An exposed phenylalanine on a β-strand marks the binding site of the target, a cyclophilin TM1367-like domain-containing protein from the TACK group. Nearby strands add a tryptophan, a tyrosine and accessible backbone, and a short helix presents a glutamate.

Target sequence: MSGARIPIVVHVEGLEEVEGELHRFAAPLTVDEVVKRLPIEGFVARWQNAVYIITEIRRGVEKSVTKLEKGDIFYWSPEQALGIALSQHAAPSQTIKIGSVGRGADEISKARVGARMRIFSKNV

The binder, a 92-residue miniprotein, lays its second and third helices across this surface.

Starting sequence: MEREFREMIRFAGRRGDRFLREYIALAEYYLRKYREAFGAGNLEAAEVYLNNFESFMRLILRFRRDRRHRRQFRRFARAFERLMRELRRLLQ

Folding the sequences together gives this model.
């Protein structure tokens, strides 16, 4: 494992790039699987006050959370999805918190359904 | 009604537009997820899936400006609106 915090960039088509990080200690197996697959792309979909993209990642739940905070990056196991919470709200069932974009959630909140989102490693 | 939806999806898919094909795949995915969630009694999830289905379908229908196929796209748009009314009624 290369580090406890893995810097990433989130870019939604037409918006500014947003910096974030993955937190390996929160869900080591899930984070490692995400990192292996970077860059990850998908089309934005919505769940309540979160945006997400469907991925090819197939992971069971490590330690689920019941609540998401604004800026949280999460993996939503039943949807095989990576998402970003745009406000505080109840987490979907079988959801793992894996990182944060912090205040970058404000830029991400402008995303439209169907816009392309790309998540990639900041360290090239 | 579902037959007309499937015919529209096949027709749109044959046009070769890369983004259109991806939107079609997502619309089909969310309709399937809606049916699974509804059948399992998970109406909260079913509503979320239906909302995403509607969004991707409306993106698909924005390509209806093809004048060579305008009449067929109008028929599909009407069938889509009927399908949406039916599916939303089931959630209420």
């Amino acid at each position: 494992m290369s580090g406890a915090r893995i810097p990433i960039v989130v870019h939604v088509e037409g918006l500014e790039e947003v910096e974030g990080e993955l937190h390996r200690f929160a869900a080591p197996l899930t984070v490692d699987e995400v990192v292996k697959r970077l860059p990850i792309e998908g089309f934005v979909a919505r769940w309540q006050n979160a945006v997400y993209i469907i991925t090819e990642i197939r992971r069971g739940v490590e330690k689920s959370v019941t609540k998401l905070e604004k800026g949280d990056i999460f993996y939503w196991s039943p949807e095989q999805a990576l998402g970003i919470a745009l406000s505080q709200h109840a987490a979907p069932s079988q959801t793992i918190k894996i990182g944060s974009v912090g205040r970058g959630a404000d830029e991400i909140s402008k995303a439209r359904v169907g816009a392309r989102m790309r998540i990639f490693s900041k360290n090239v | 009604m579902e037959r007309e939806f499937r015919e529209m999806i096949r027709f749109a898919g044959r046009r070769g537009d890369r983004f259109l094909r991806e939107y079609i795949a997502l619309a089909e995915y969310y309709l399937r997820k809606y049916r699974e969630a509804f059948g399992a009694g998970n109406l909260e999830a079913a509503e979320v899936y239906l909302n995403n289905f509607e969004s991707f379908m409306r993106l698909i229908l924005r390509f209806r400006r093809d004048r060579r196929h305008r009449r067929q796209f109008r028929r599909f748009a009407r069938a889509f609106e009927r399908l949406m009314r039916e599916l939303r009624r089931l959630l209420q």

All structures here are computed, and the effect of each substitution is likewise predicted rather than measured. Each variant is made from, and compared with, the best design so far, called the incumbent.

## Variant 1: Arg18, Glu22, Glu44 and Asn52

The binder receives lysine in place of Arg18, arginine in place of Glu22, phenylalanine in place of Glu44 and isoleucine in place of Asn52. On helix 2, Arg18 lies near the target's like-charged Arg116, and Glu22 rests against its Phe43. On helix 3, Glu44 hydrogen-bonds to target Gln48, and Asn52 to the target's Tyr52 and Arg46 backbone.

Predicted binding is far worse than the incumbent's, and the binder cannot be placed reliably. Isoleucine cannot supply the hydrogen bonds of Asn52, a plausible cost, but any of the substitutions could be responsible.

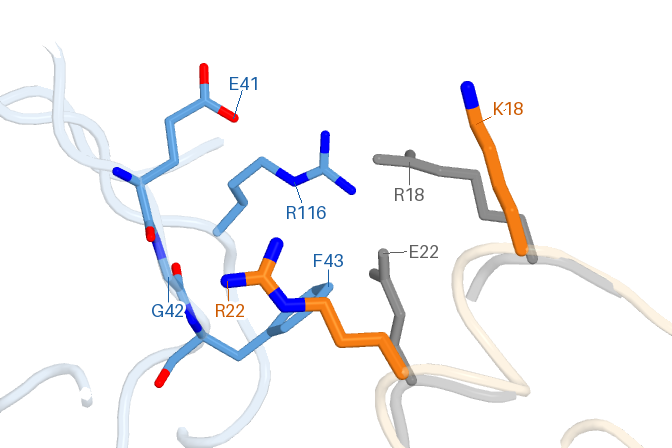
Arginine in place of Glu22 and lysine in place of Arg18, overlaid on the earlier pose, with old side chains gray, new ones orange, and target Glu41, Gly42, Phe43 and Arg116 blue. Here and below, any dashes link polar atoms that lie close in one sampled model; a bond that most other predictions lack is treated as absent in the text.

## Variant 2: Tyr49

Helix 3 takes glutamine in place of Tyr49, which lies against target Glu79 and hydrogen-bonds to it. The prediction is severely impaired binding, with no dependable pose. Glutamine can also donate hydrogen bonds, so what it lacks is probably tyrosine's reach or packing surface.

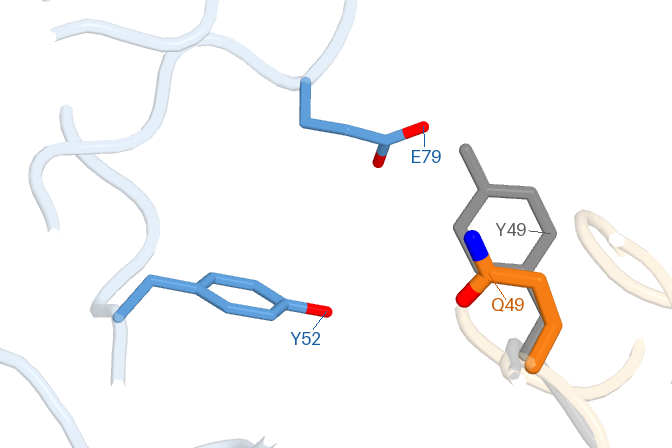
Glutamine in place of Tyr49, with target Tyr52 and Glu79.

## Variant 3: Lys33

This variant has tryptophan in place of Lys33, a helix 2 residue salt-bridged to target Glu79. Computed binding comes out far weaker than the incumbent's, and the geometry is uncertain. The charge pair is necessarily lost, and the bulky indole may also fit poorly beside the target's helix.

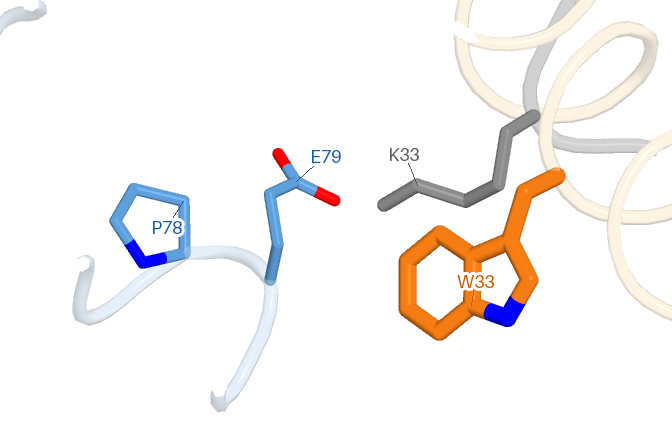
Tryptophan in place of Lys33, with target Pro78 and Glu79.

## Variant 4: Ser55

Isoleucine in place of Ser55 enlarges a helix 3 side chain that touches target Val113. Expected binding is much worse than the incumbent's, with no trustworthy arrangement of the chains. Although isoleucine and valine are chemically compatible, the helix may pass too close here to admit a larger, branched residue.

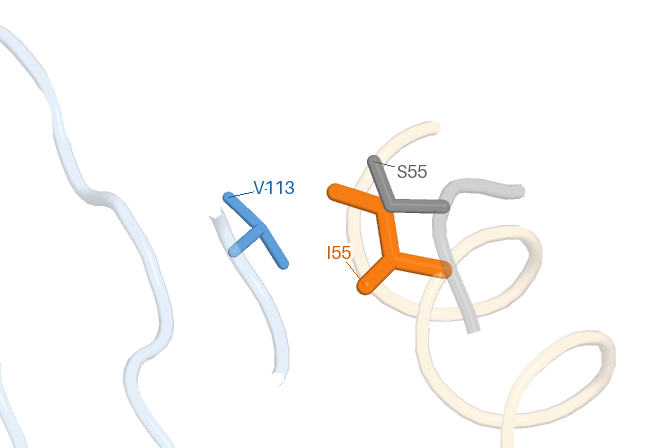
Isoleucine in place of Ser55, with target Val113.

## Variant 5: Tyr34

Helix 2 carries methionine in place of Tyr34, which has no consistent contact with the target. The prediction is essentially unaltered binding, and the incumbent stays. Methionine finds no steady partner either, as suits a position outside the interface.

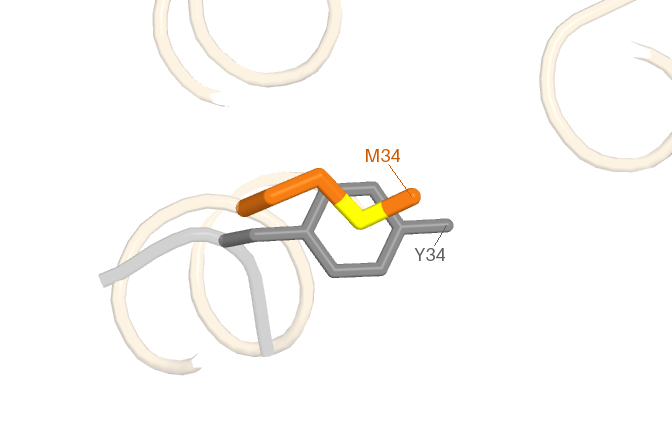
Methionine in place of Tyr34, with no target residue near enough to draw.

## Variant 6: Tyr23

Threonine in place of Tyr23 removes a helix 2 ring that meets target Phe43 and hydrogen-bonds to the backbone of target Gly114. Modelled binding comes out far weaker, and no pose is well defined. Threonine keeps a hydroxyl, but is probably too short to reach that backbone or cover the phenylalanine.

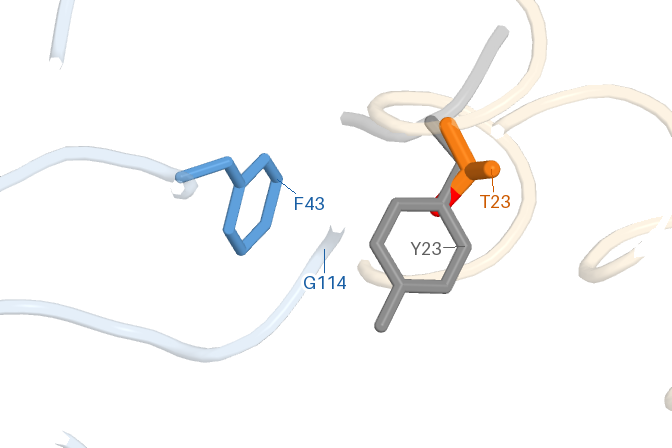
Threonine in place of Tyr23, with target Phe43 and Gly114.

## Variant 7: Phe56

The substitution is threonine in place of Phe56, which extends from helix 3 over target Phe43, Val113 and Gly114. Predicted binding is far worse than the incumbent's, and the binder's placement is unresolved. Glycine leaves room that a large partner can fill, and a small polar residue likely leaves it vacant.

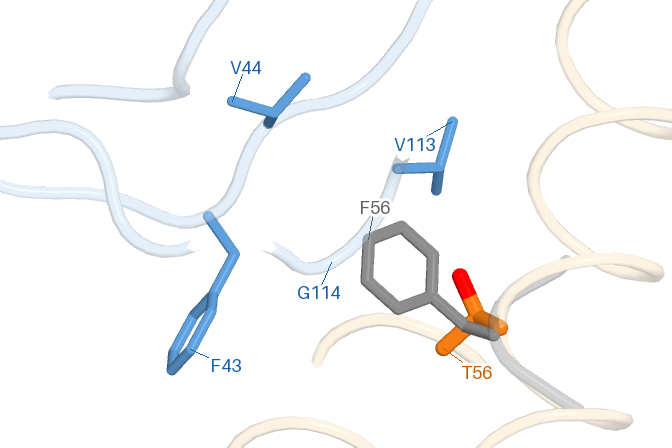
Threonine in place of Phe56, overlaid on the earlier pose, with target Phe43, Val44, Val113 and Gly114.

## Variant 8: Lys33

Glutamate in place of Lys33 reverses the binder's charge in the salt bridge to target Glu79. The prediction is impaired binding, without a reliable pose. Repulsion is a reasonable inference, yet neutral tryptophan fares worse, so size may matter here alongside charge.

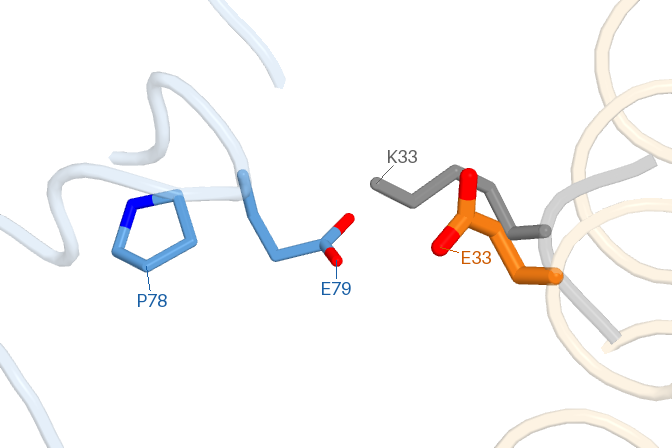
Glutamate in place of Lys33, with target Pro78 and Glu79.

## Variant 9: Glu22

Helix 2 takes tyrosine in place of Glu22, which leans on target Phe43. Computed binding comes out weaker, leaving the starting design as incumbent. The tyrosine also lies against Phe43, so the contacts do not explain the loss.

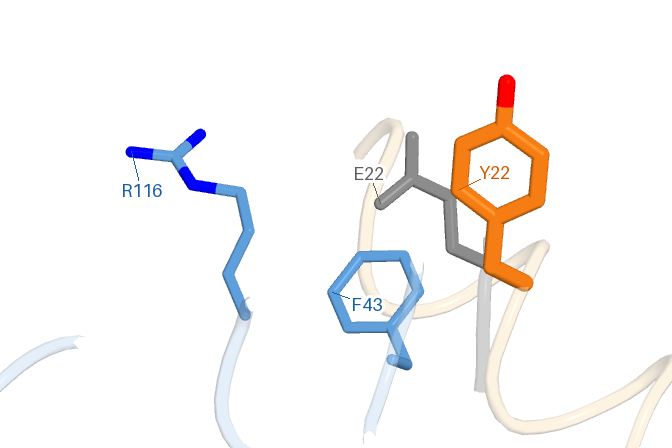
Tyrosine in place of Glu22, with target Phe43 and Arg116.

## Variant 10: Tyr29

This variant has histidine in place of Tyr29, a helix 2 residue that touches target Ile54 and hydrogen-bonds to target Glu79. Predicted binding is better than the incumbent's, and His29 is carried forward. Histidine keeps both interactions. Its smaller ring may fit more comfortably, though the contacts alone do not account for the gain.

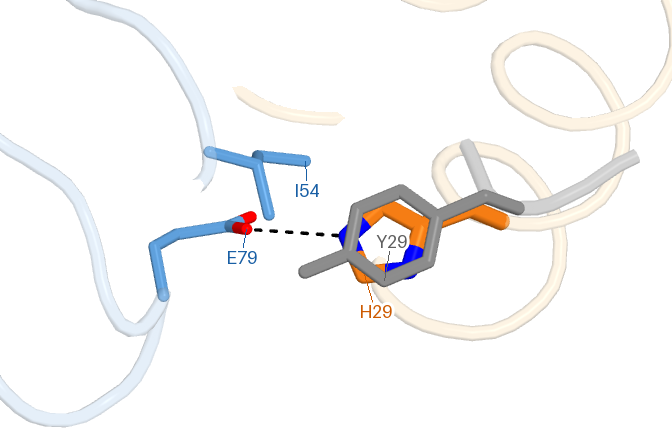
Histidine in place of Tyr29, with target Ile54 and Glu79.

## Variant 11: Phe19

Arginine in place of Phe19 exchanges a helix 2 ring that rests on target Phe43 and Arg116. The prediction is improved binding, and this variant becomes the incumbent. Arg19 stays against Phe43 and adds a salt bridge to target Glu13. Its long stem can stand in for a hydrophobic residue, and the new charge pair seems to outweigh the nearness of the positive Arg116.

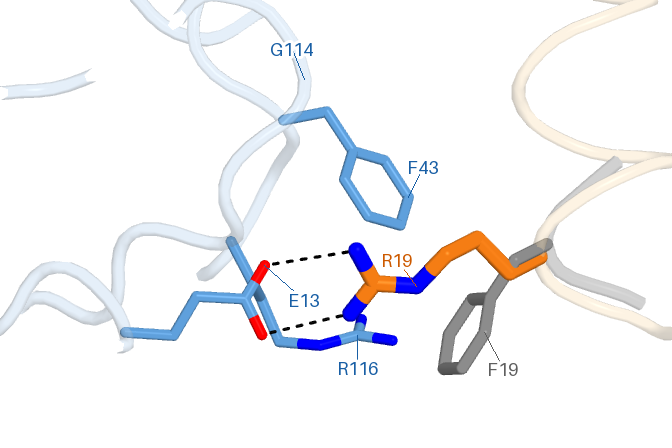
Arginine in place of Phe19, with target Glu13, Phe43, Gly114 and Arg116.

## Variant 12: Tyr30, Gly39, Val48 and Tyr49

Helix 2 receives glutamine in place of Tyr30 and alanine in place of Gly39; helix 3, isoleucine in place of Val48 and arginine in place of Tyr49. Tyr30 touches target Ala45 and Tyr52, hydrogen-bonding to the latter, while Gly39 has no steady partner. Val48 meets target Trp47, and Tyr49 lies against target Glu79 and hydrogen-bonds to it.

Modelled binding comes out stronger than the incumbent's, and all four substitutions are kept.

Gln30 retains the hydrogen bond but gives up the packing, Ile48 stays on Trp47, and Ala39 remains out of contact. Arg49 lies along the target's Trp47, hydrogen-bonds to its Tyr52 and forms a salt bridge with its Glu79. Elsewhere in the binder, Lys33 loses its own bridge to Glu79, His29 settles against that glutamate, and Arg19 gains a hydrogen bond to the target's Gly114 backbone. Phe56 trades target Phe43 and Gly114 for target Ala45. Arginine suits such a mix of aromatic and acidic neighbours and may take over the role of Lys33, but no substitution can be credited alone.

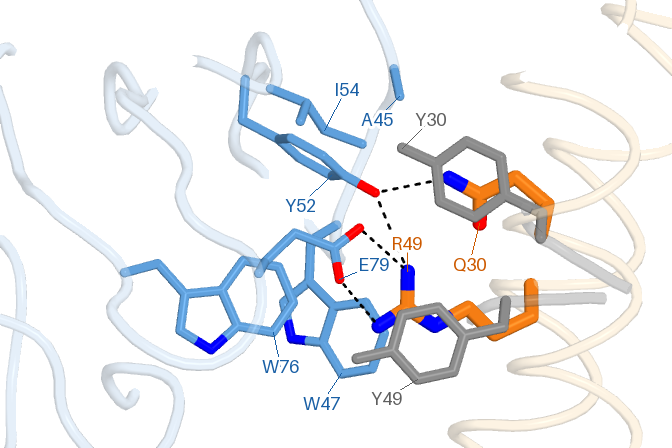
Arginine in place of Tyr49 and glutamine in place of Tyr30, with target Ala45, Trp47, Tyr52, Ile54, Trp76 and Glu79.

## Variant 13: Arg19, Gln30, Arg49 and Ser55

The binder takes glutamine in place of Arg19, arginine in place of Gln30, phenylalanine in place of Arg49 and alanine in place of Ser55. Arg19 engages target Glu13, Phe43 and Gly114, and Gln30 bonds to target Tyr52. Arg49 spans target Trp47, Tyr52 and Glu79, while Ser55 touches target Val113.

Expected binding is far worse than the incumbent's, and no dependable pose emerges. Removing the partners of both target glutamates is a likely cause, although the other substitutions may contribute.

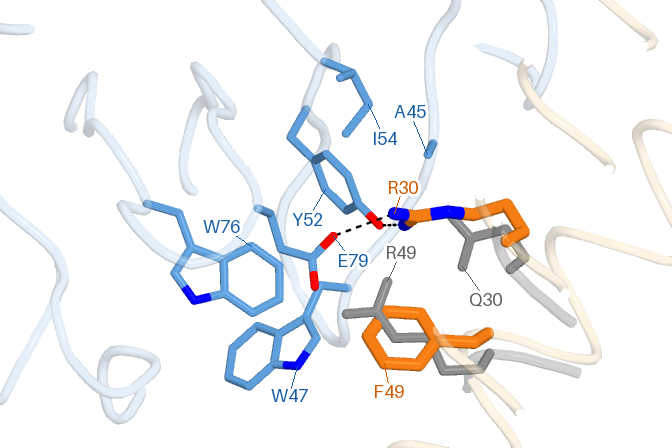
Phenylalanine in place of Arg49 and arginine in place of Gln30, with target Ala45, Trp47, Tyr52, Ile54, Trp76 and Glu79.

## Variant 14: Arg18

Helix 2 carries alanine in place of Arg18, which begins near target Arg116 but has no regular contact in the incumbent. The prediction is about unchanged binding, and the substitution is not adopted. Alanine is equally unengaged, suggesting that this charge matters little.

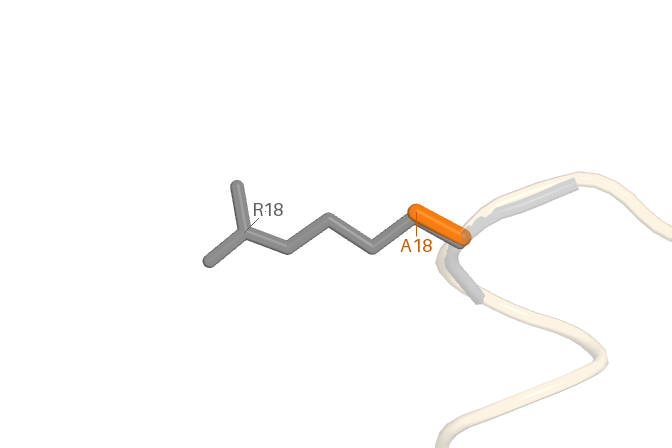
Alanine in place of Arg18, with no target residue near enough to draw.

## Variant 15: Leu59

Isoleucine in place of Leu59 reshapes a helix 3 side chain that only grazes target Val113 and Gly114. Computed binding comes out about equal, and the incumbent stands. Isoleucine is just as peripheral. Binder Asn52 and Phe56 gain contact with target Ala45 and Gly114 respectively, while Arg19 loses its hydrogen bond to the target backbone; these shifts may be minor or may cancel.

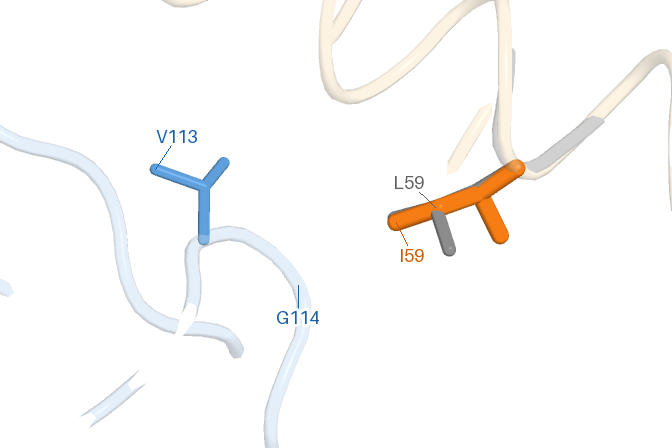
Isoleucine in place of Leu59, with target Val113 and Gly114.

## Variant 16: Ile48

Helix 3 takes asparagine in place of Ile48, which rests on target Trp47. Predicted binding is on par with the incumbent's, so isoleucine stays. Asparagine still meets the indole and adds a hydrogen bond to the backbone of target Arg46, perhaps just repaying the cost of taking an amide out of water.

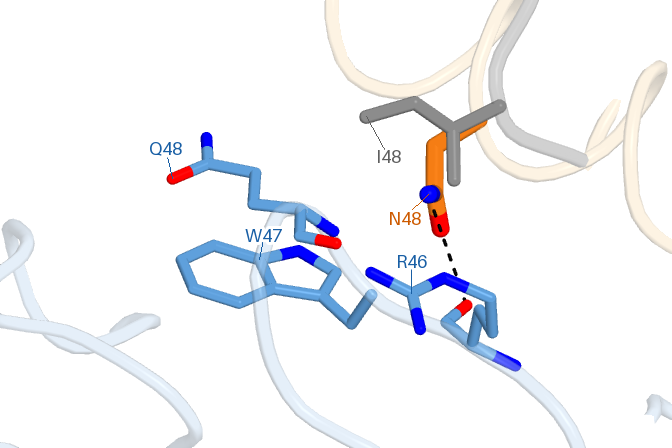
Asparagine in place of Ile48, with target Arg46, Trp47 and Gln48.

## The design and its site

The best design is variant 12, predicted to bind far better than the start and with a confidently modelled interface. It carries Arg19, His29, Gln30, Ala39, Ile48 and Arg49.

Final sequence: MEREFREMIRFAGRRGDRRLREYIALAEHQLRKYREAFAAGNLEAAEIRLNNFESFMRLILRFRRDRRHRRQFRRFARAFERLMRELRRLLQ

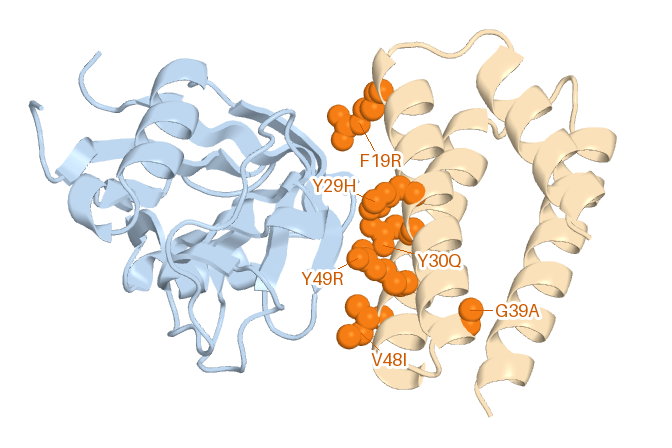
The whole final complex, with the target pale blue, the binder pale orange and side chains that differ from the start as orange spheres.

Around the target's Phe43, Val113 and Gly114, the predictions favor large rings at binder positions 23 and 56, with tyrosine at 23 reaching the backbone, and a small serine at 55. Binder Glu22 and Leu26 help cover Phe43. Position 19 prefers arginine, which can touch that ring while pairing with target Glu13.

Around the target's Trp47, Tyr52 and Glu79, they favor hydrogen-bond donors and a positive charge: histidine at binder position 29 and, as part of a joint change, glutamine at 30 and arginine at 49. Binder Asn52 bonds to the target backbone, though it is never tested alone. Position 48 accepts isoleucine or asparagine against the tryptophan, and positions 18, 34 and 59 tolerate the substitutions tried.

The predictions argue against shrinking the rings at 23 and 56, adding bulk at 55 or tyrosine at 22, shortening the donor at 49, and leaving target Glu79 without a positive partner.